# Mutating a minibinder against a Roseivirga response regulatory domain protein

The starting design is a 94-residue minibinder that rests its third and fourth helices against the target, a response regulatory domain-containing protein from Roseivirga. All structures and binding outcomes here come from computational prediction, with nothing measured.

Target sequence: MLIGKQTPLNDTLLEALKIFMPNARLVSPRSFLAPDFMTGHSSAVVFVNLTDLTNEESDILTKLRTQFPGVKIVGMHTFMVPQMKDQILNRGFDAYLSFFDFSDDIEEVLESFGVYS

Starting binder: SLKIKLADKIIDKAFELKPEEIDEFAEKETAKFLESLKDDPNKEGNEKIAALLLDMLQSVKNERLMLGNPSEEVDEYLKKEVKKGARMIIRANS

Predicted starting complex, target first:
């Protein structure tokens, strides 16, 4: 699952994600946080586009940790901001990636989670 | 190339603006970018480049807001990354 806005960049990112996770879908922050959001989906890894968020991050993390136990949560920016990496990981994300480095870095991240063989 | 040169100028100006100024600027400049390429036969590719560039500029706004008041070094690093991203989307759609 990719949590982010319905944008051309996120449409492109979703297509790249589907190479590794064919059932991946793009879900807006509002739709993910809605009380009627279906939590029955099996998802080993969730990607959160932090660049799209204004004030939803804490609620998204809480819902993921309480309703998707054992999920690996990847924080993303459109452009890499290395100065924020430690802060993002300390907030409870399991990894940090950028959109434009995704193809170079994604396999190493998935391998570190034990979900890519 | 003309597309890269145009994108670089748009990106340079975007980093001189306040965050609240970026939305109107991005819409105007990506429309100008597309108009400047009206005689280019790659209409579909150019439309896709313009749409992606608009989203990239909105990302610049959001990431600079997240950083608060970033140092010159952080802004220059981010500007370099944005220009790299612009080159990638231009090459992929040309």

Along binder helix 3, L52 and D55 lie against target P8 and L9, and M56 reaches target L9, F79 and F100. Binder S59, N62 and E63 form hydrogen bonds around target T51, T78 and F79. From helix 4, binder L78, E81 and V82 surround target F79, binder M88 and I89 cover target F100, and binder K84 forms a salt bridge with target D101.

Each step mutates the template, meaning the best design so far, and is compared with it. Mutations always name binder residues.

## Step 1: L67F

What happens when a helix 3 leucine becomes phenylalanine?

Result: Predicted binding is weaker. Both side chains touch target V81 and M84, so the contacts offer no clear explanation. The rigid ring may fit this hydrophobic patch less comfortably.

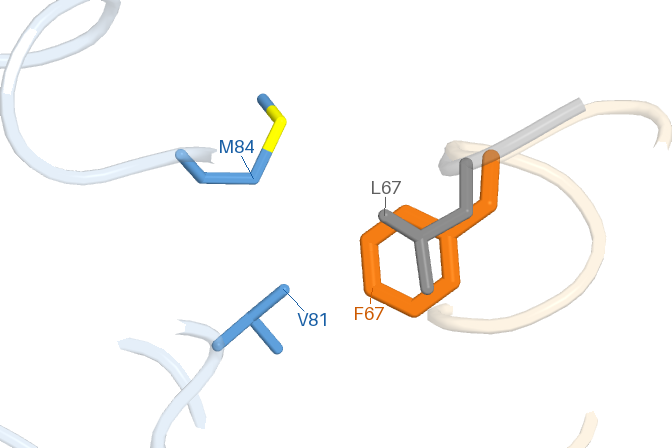
L67F beside target V81 and M84, with the old side chain gray, the new one orange and target residues blue. Throughout, dashed lines are the polar contacts of just the one model drawn; the discussion ignores those that don't recur across predictions.

## Step 2: L52H

Can histidine stand in for leucine earlier in helix 3?

Result: Predicted binding is about the same, and the template stays. Histidine keeps the packing on target P8 and L9 and adds hydrogen bonds to target T12 and the P8 backbone. These may only repay the cost of taking a polar ring out of water.

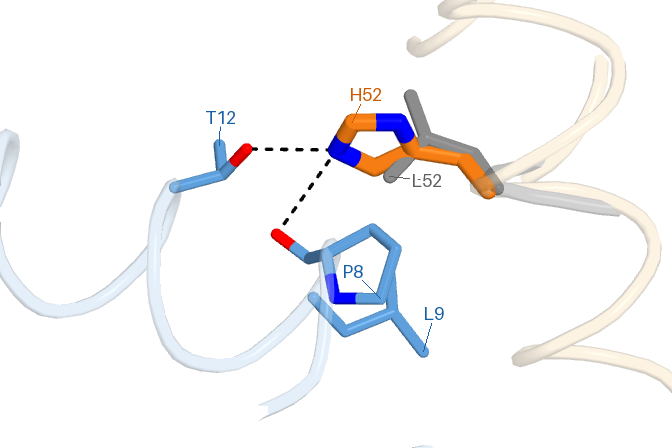
L52H with target P8, L9 and T12.

## Step 3: E81Q and M88F

How does helix 4 take one less charge and an extra aromatic ring?

Result: The pair is disfavored by the calculation. Glutamine still touches target F79 and removes a like charge near target D101, while phenylalanine meets target F100 as methionine does. The contacts do not explain the loss, and neither mutation can be singled out.

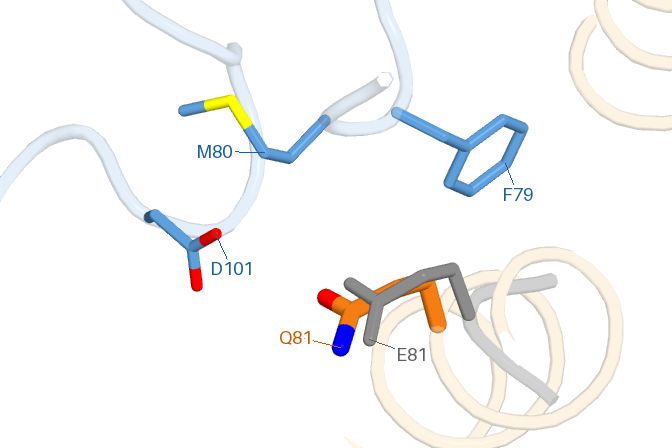
E81Q with target F79, M80 and D101.

## Step 4: M66Q

What if a helix 3 methionine becomes a similarly long glutamine?

Result: This variant is predicted to bind more tightly and becomes the template. Methionine only leans on target T51, whereas glutamine hydrogen-bonds to target H77 and the backbone of target L50 and L53. An amide can both donate and accept hydrogen bonds, which probably suits this polar niche.

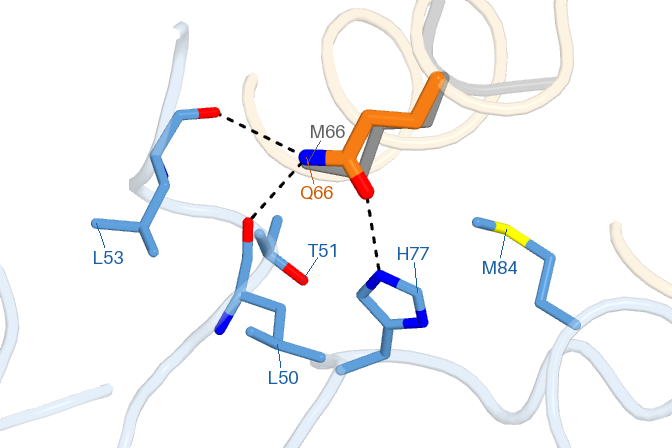
M66Q among target L50, T51, L53, H77 and M84.

## Step 5: S59N and E63T

What follows from enlarging one polar side chain in helix 3 and shortening another?

Result: The mutations are expected to reduce affinity. Asparagine keeps serine's hydrogen bond to target T78 but trades packing on target F79 for T51. Threonine only grazes the target, losing glutamate's bonds to target T51 and the T78 and F79 backbone. Binder Q66 also loses its bond to target H77. Lost reach at 63 is a plausible cause, though either mutation could contribute.

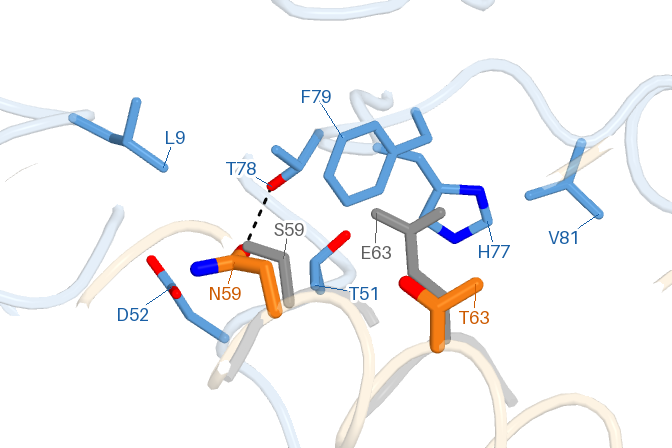
S59N and E63T near target T51, H77, T78 and F79.

## Step 6: Q66N and E81D

Does it matter if an amide and an acid each lose one carbon?

Result: Predicted binding is much weaker. Asparagine hardly reaches target L50 and L53, and glutamine's hydrogen bonds disappear. Aspartate stays on target F79 and gains a bond to the target M80 backbone. This points toward the shortening at 66, although the pair is not separated.

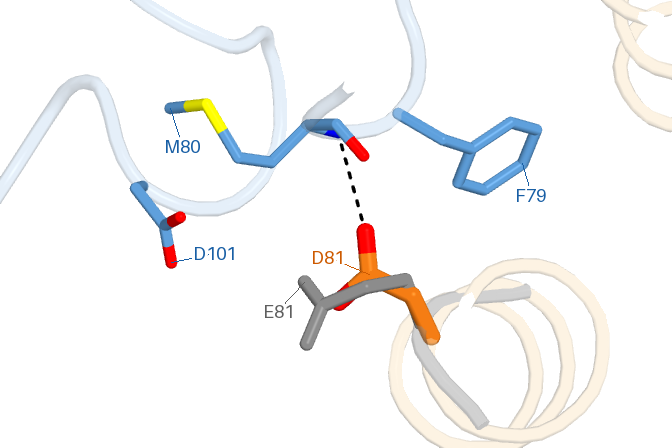
E81D with target F79, M80 and D101.

## Step 7: M56I and M88Q

What comes of replacing a methionine in each interface helix?

Result: Expected affinity is essentially unchanged. Isoleucine keeps target F79 and F100 but loses L9, and glutamine merely brushes target F100. Binder E81 leaves target F79, and the salt bridge from binder K84 to target D101 opens. These contacts appear dispensable here.

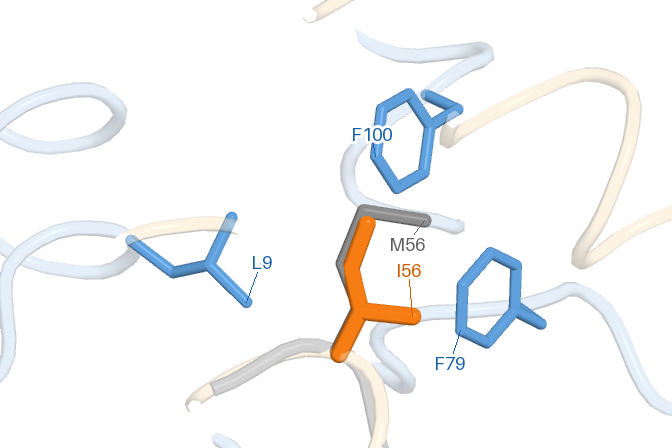
M56I with target L9, F79 and F100.

## Step 8: M56I

How does the isoleucine fare alone?

Result: The calculation again shows no clear preference. The same losses recur at binder 56, 81 and 84, so they do not require M88Q. A branched hydrophobic side chain seems adequate against target F79 and F100.

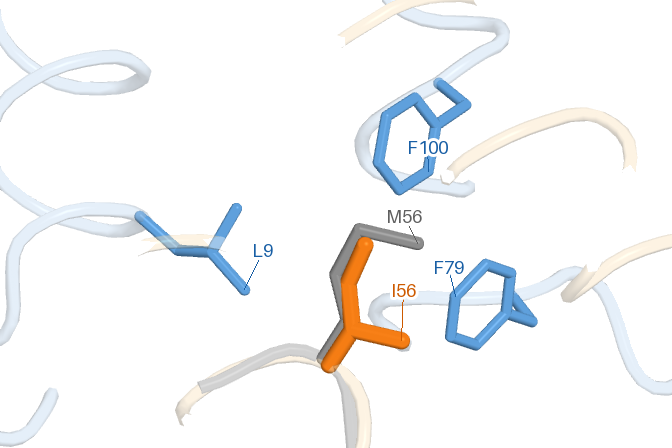
M56I, made alone, beside target L9, F79 and F100.

## Step 9: Y77F and M88L

What do conservative swaps in helix 4 do?

Result: The variant is predicted to bind about as tightly as the template. Phenylalanine keeps tyrosine's contact with target P82, and leucine keeps methionine's with target F100. Neither the hydroxyl nor the sulfur seems essential.

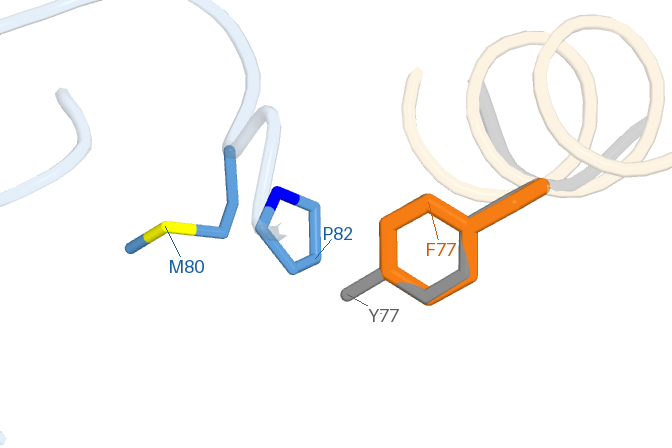
Y77F near target M80 and P82.

## Step 10: L52W and K84E

How does a bulky ring in helix 3 combine with a charge reversal in helix 4?

Result: This is expected to be a far weaker binder. Tryptophan leaves target P8 and lies against target L9, T12 and F99, while binder M56 loses target L9. Glutamate cannot pair with target D101. Since step 8 loses that bridge without a predicted penalty, tryptophan's bulk or repulsion between the acids is a likelier cause.

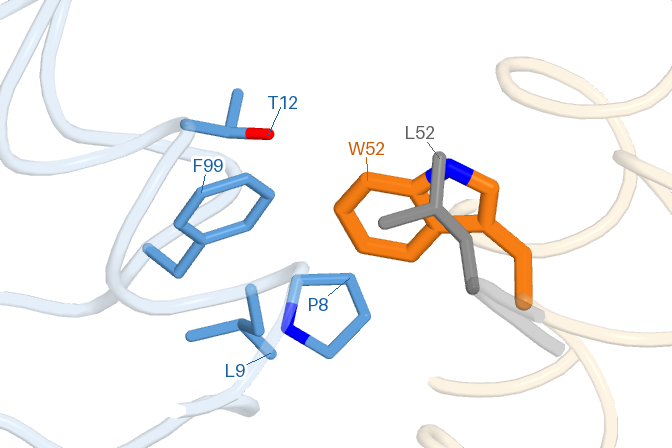
L52W with target P8, L9, T12 and F99.

## Step 11: M56L and I89M

Are hydrophobic side chains interchangeable at these positions in helices 3 and 4?

Result: The variant is predicted to bind more weakly. Leucine retains target L9, F79 and F100, and the new methionine retains target F100. Binder E81 and K84 lose their contacts, but they also do so in step 8, leaving this outcome unexplained.

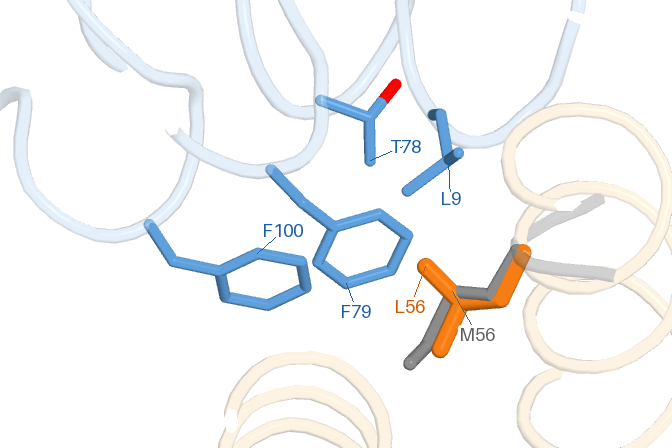
M56L with target L9, T78, F79 and F100.

## Step 12: E63K and Y77F

What if a charge reversal in helix 3 accompanies the tyrosine swap?

Result: The calculation strongly disfavors the pair. No reliable binding arrangement emerges, so the new contacts are unknown. Y77F is tolerated in step 9, which casts suspicion on lysine: it cannot accept hydrogen bonds as glutamate can near target T78 and F79.

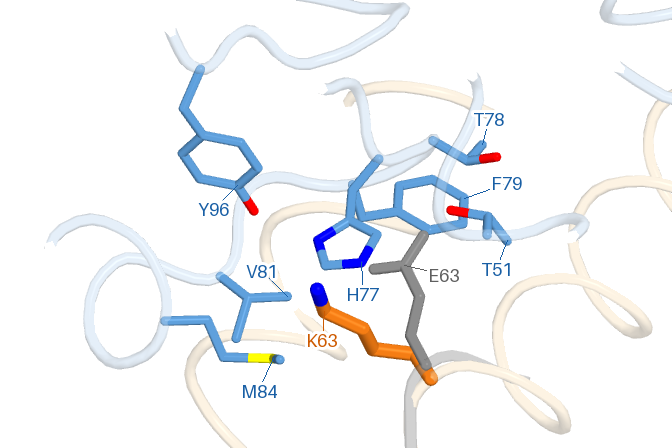
E63K, laid onto the template's pose, near target T51, H77, T78 and F79.

## Step 13: E63Q and K84R

What about a neutral amide at 63 together with arginine at 84?

Result: Predicted binding is stronger, and both mutations join Q66 in the template. Glutamine keeps the packing on target T51, H77 and F79 and the F79 backbone bond, gives up the bonds to target T51 and T78, and adds target M84. Arginine preserves the bridge to target D101. Binder Y77 and L78 gain target V81 as binder L67 loses it. Avoiding a partly buried charge may help, but the credit belongs to the pair.

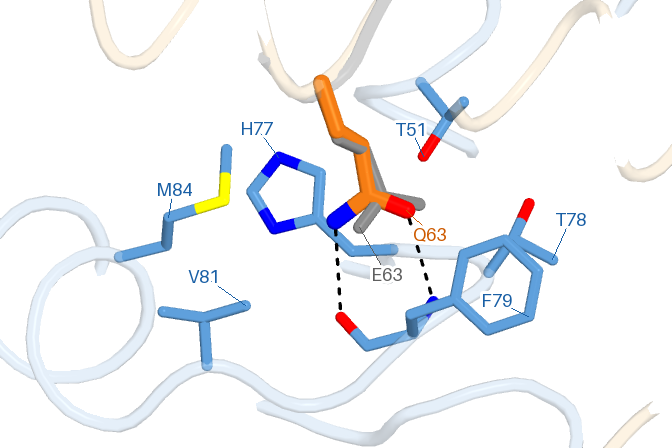
E63Q with target T51, H77, F79 and M84.

## Step 14: M56I and K80R

How does isoleucine behave in this template, alongside an arginine in helix 4?

Result: Predicted binding holds roughly level, so neither mutation is kept. Isoleucine again gives up target L9 while holding F79 and F100. Neither lysine nor arginine at 80 steadily contacts the target.

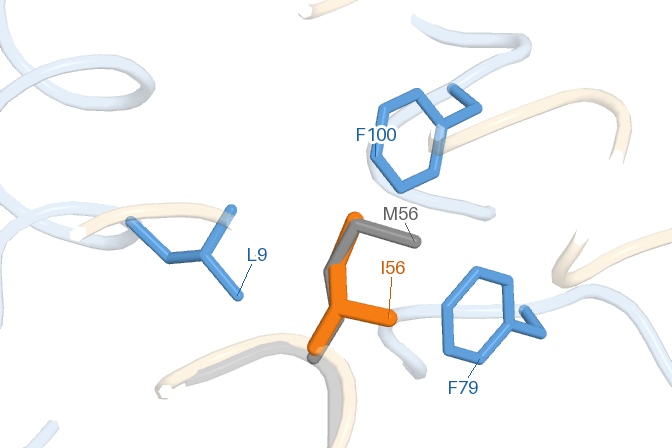
M56I beside target L9, F79 and F100.

## Step 15: Y77Q

Does position 77 in helix 4 need a ring?

Result: The mutation is expected to leave affinity about where it is. Glutamine loses target V81, keeps P82 and hydrogen-bonds to target Q83. The polar contact may offset the lost packing.

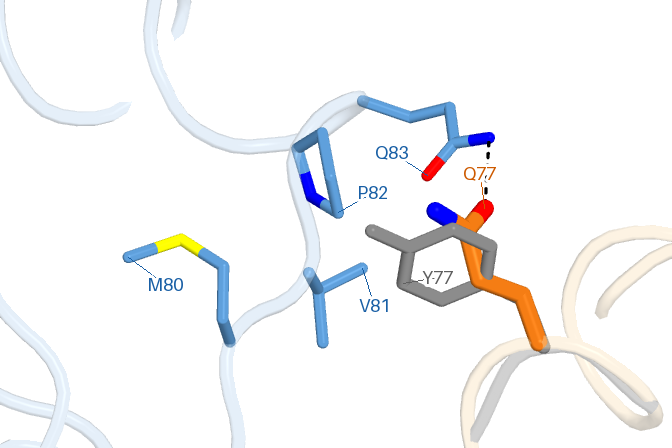
Y77Q with target V81, P82 and Q83.

## Step 16: N62Y

What happens when a helix 3 asparagine becomes tyrosine?

Result: The mutation is expected to reduce affinity sharply. Tyrosine still touches target T51 but loses the hydrogen bond to its backbone. Binder M56, S59 and Q63 also shed contacts, suggesting that the ring nudges the helix out of place.

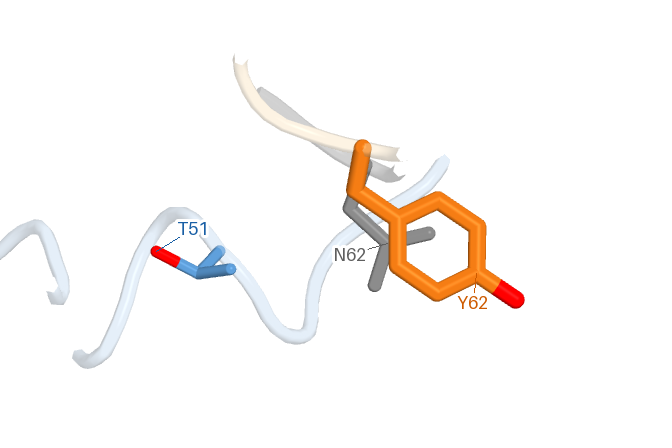
N62Y against target T51.

## Step 17: K43P

What does a proline do early in helix 3?

Result: The calculation is indifferent. Neither residue makes lasting contact with the target, and proline is often tolerated near the start of a helix.

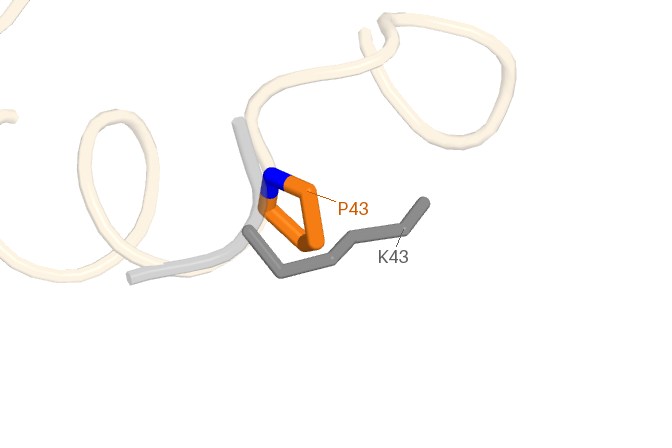
K43P, with no target residue close enough to be drawn.

## Step 18: S59Q

How does glutamine compare with serine in the middle of helix 3?

Result: The variant is predicted to bind far more weakly. Glutamine still hydrogen-bonds to target T78 but shifts from target F79 to T51. Binder M56 loses target L9, and binder Q63 and Q66 lose target M84. Asparagine shifts similarly in step 5, so this site probably has room only for something small.

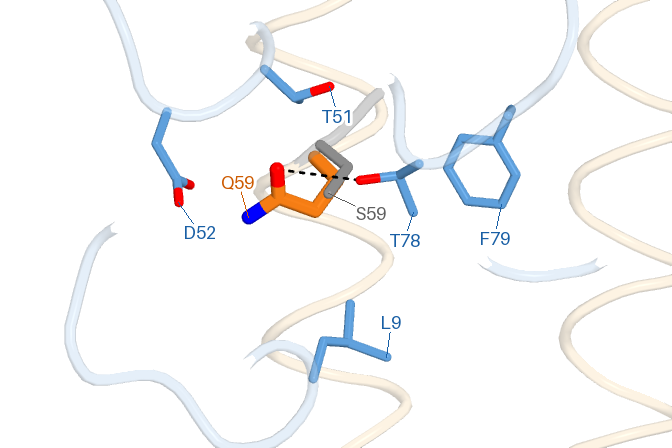
S59Q with target T51, T78 and F79.

## What this target wants from a binder

The best design carries M66Q, E63Q and K84R. It has a confidently modelled interface and is predicted to bind more tightly than the start.

Final binder: SLKIKLADKIIDKAFELKPEEIDEFAEKETAKFLESLKDDPNKEGNEKIAALLLDMLQSVKNQRLQLGNPSEEVDEYLKKEVKRGARMIIRANS

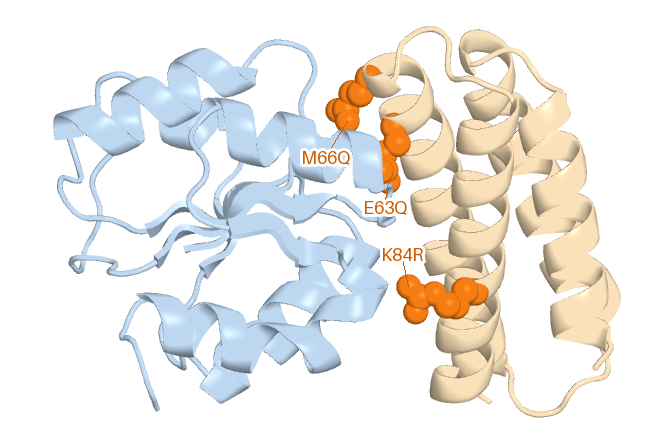
The final complex, with the target pale blue, the binder pale orange and the side chains that differ from the start as orange spheres.

The predictions favor a precisely sized polar face on binder helix 3: a small serine at 59 against target T78, asparagine at 62 bonding to the target T51 backbone, and glutamines at 63 and 66, long enough to reach the target backbone at F79, L50 and L53.

Around it, they favor hydrophobic cover for target F79 and F100 from binder 56, 78, 82 and 89, leucine at binder 67, and a positive residue at binder 84 facing target D101. Binder 52 accepts leucine or histidine, 56 methionine or isoleucine, and 77 and 88 tolerate some polar replacements.

The clearest things to avoid, according to the predictions, are added bulk at binder 59, 62 and 67. Shorter side chains at 63 or 66, lysine at 63, tryptophan at 52 and an acid at 84 are also suspect, though each is tested only alongside another mutation.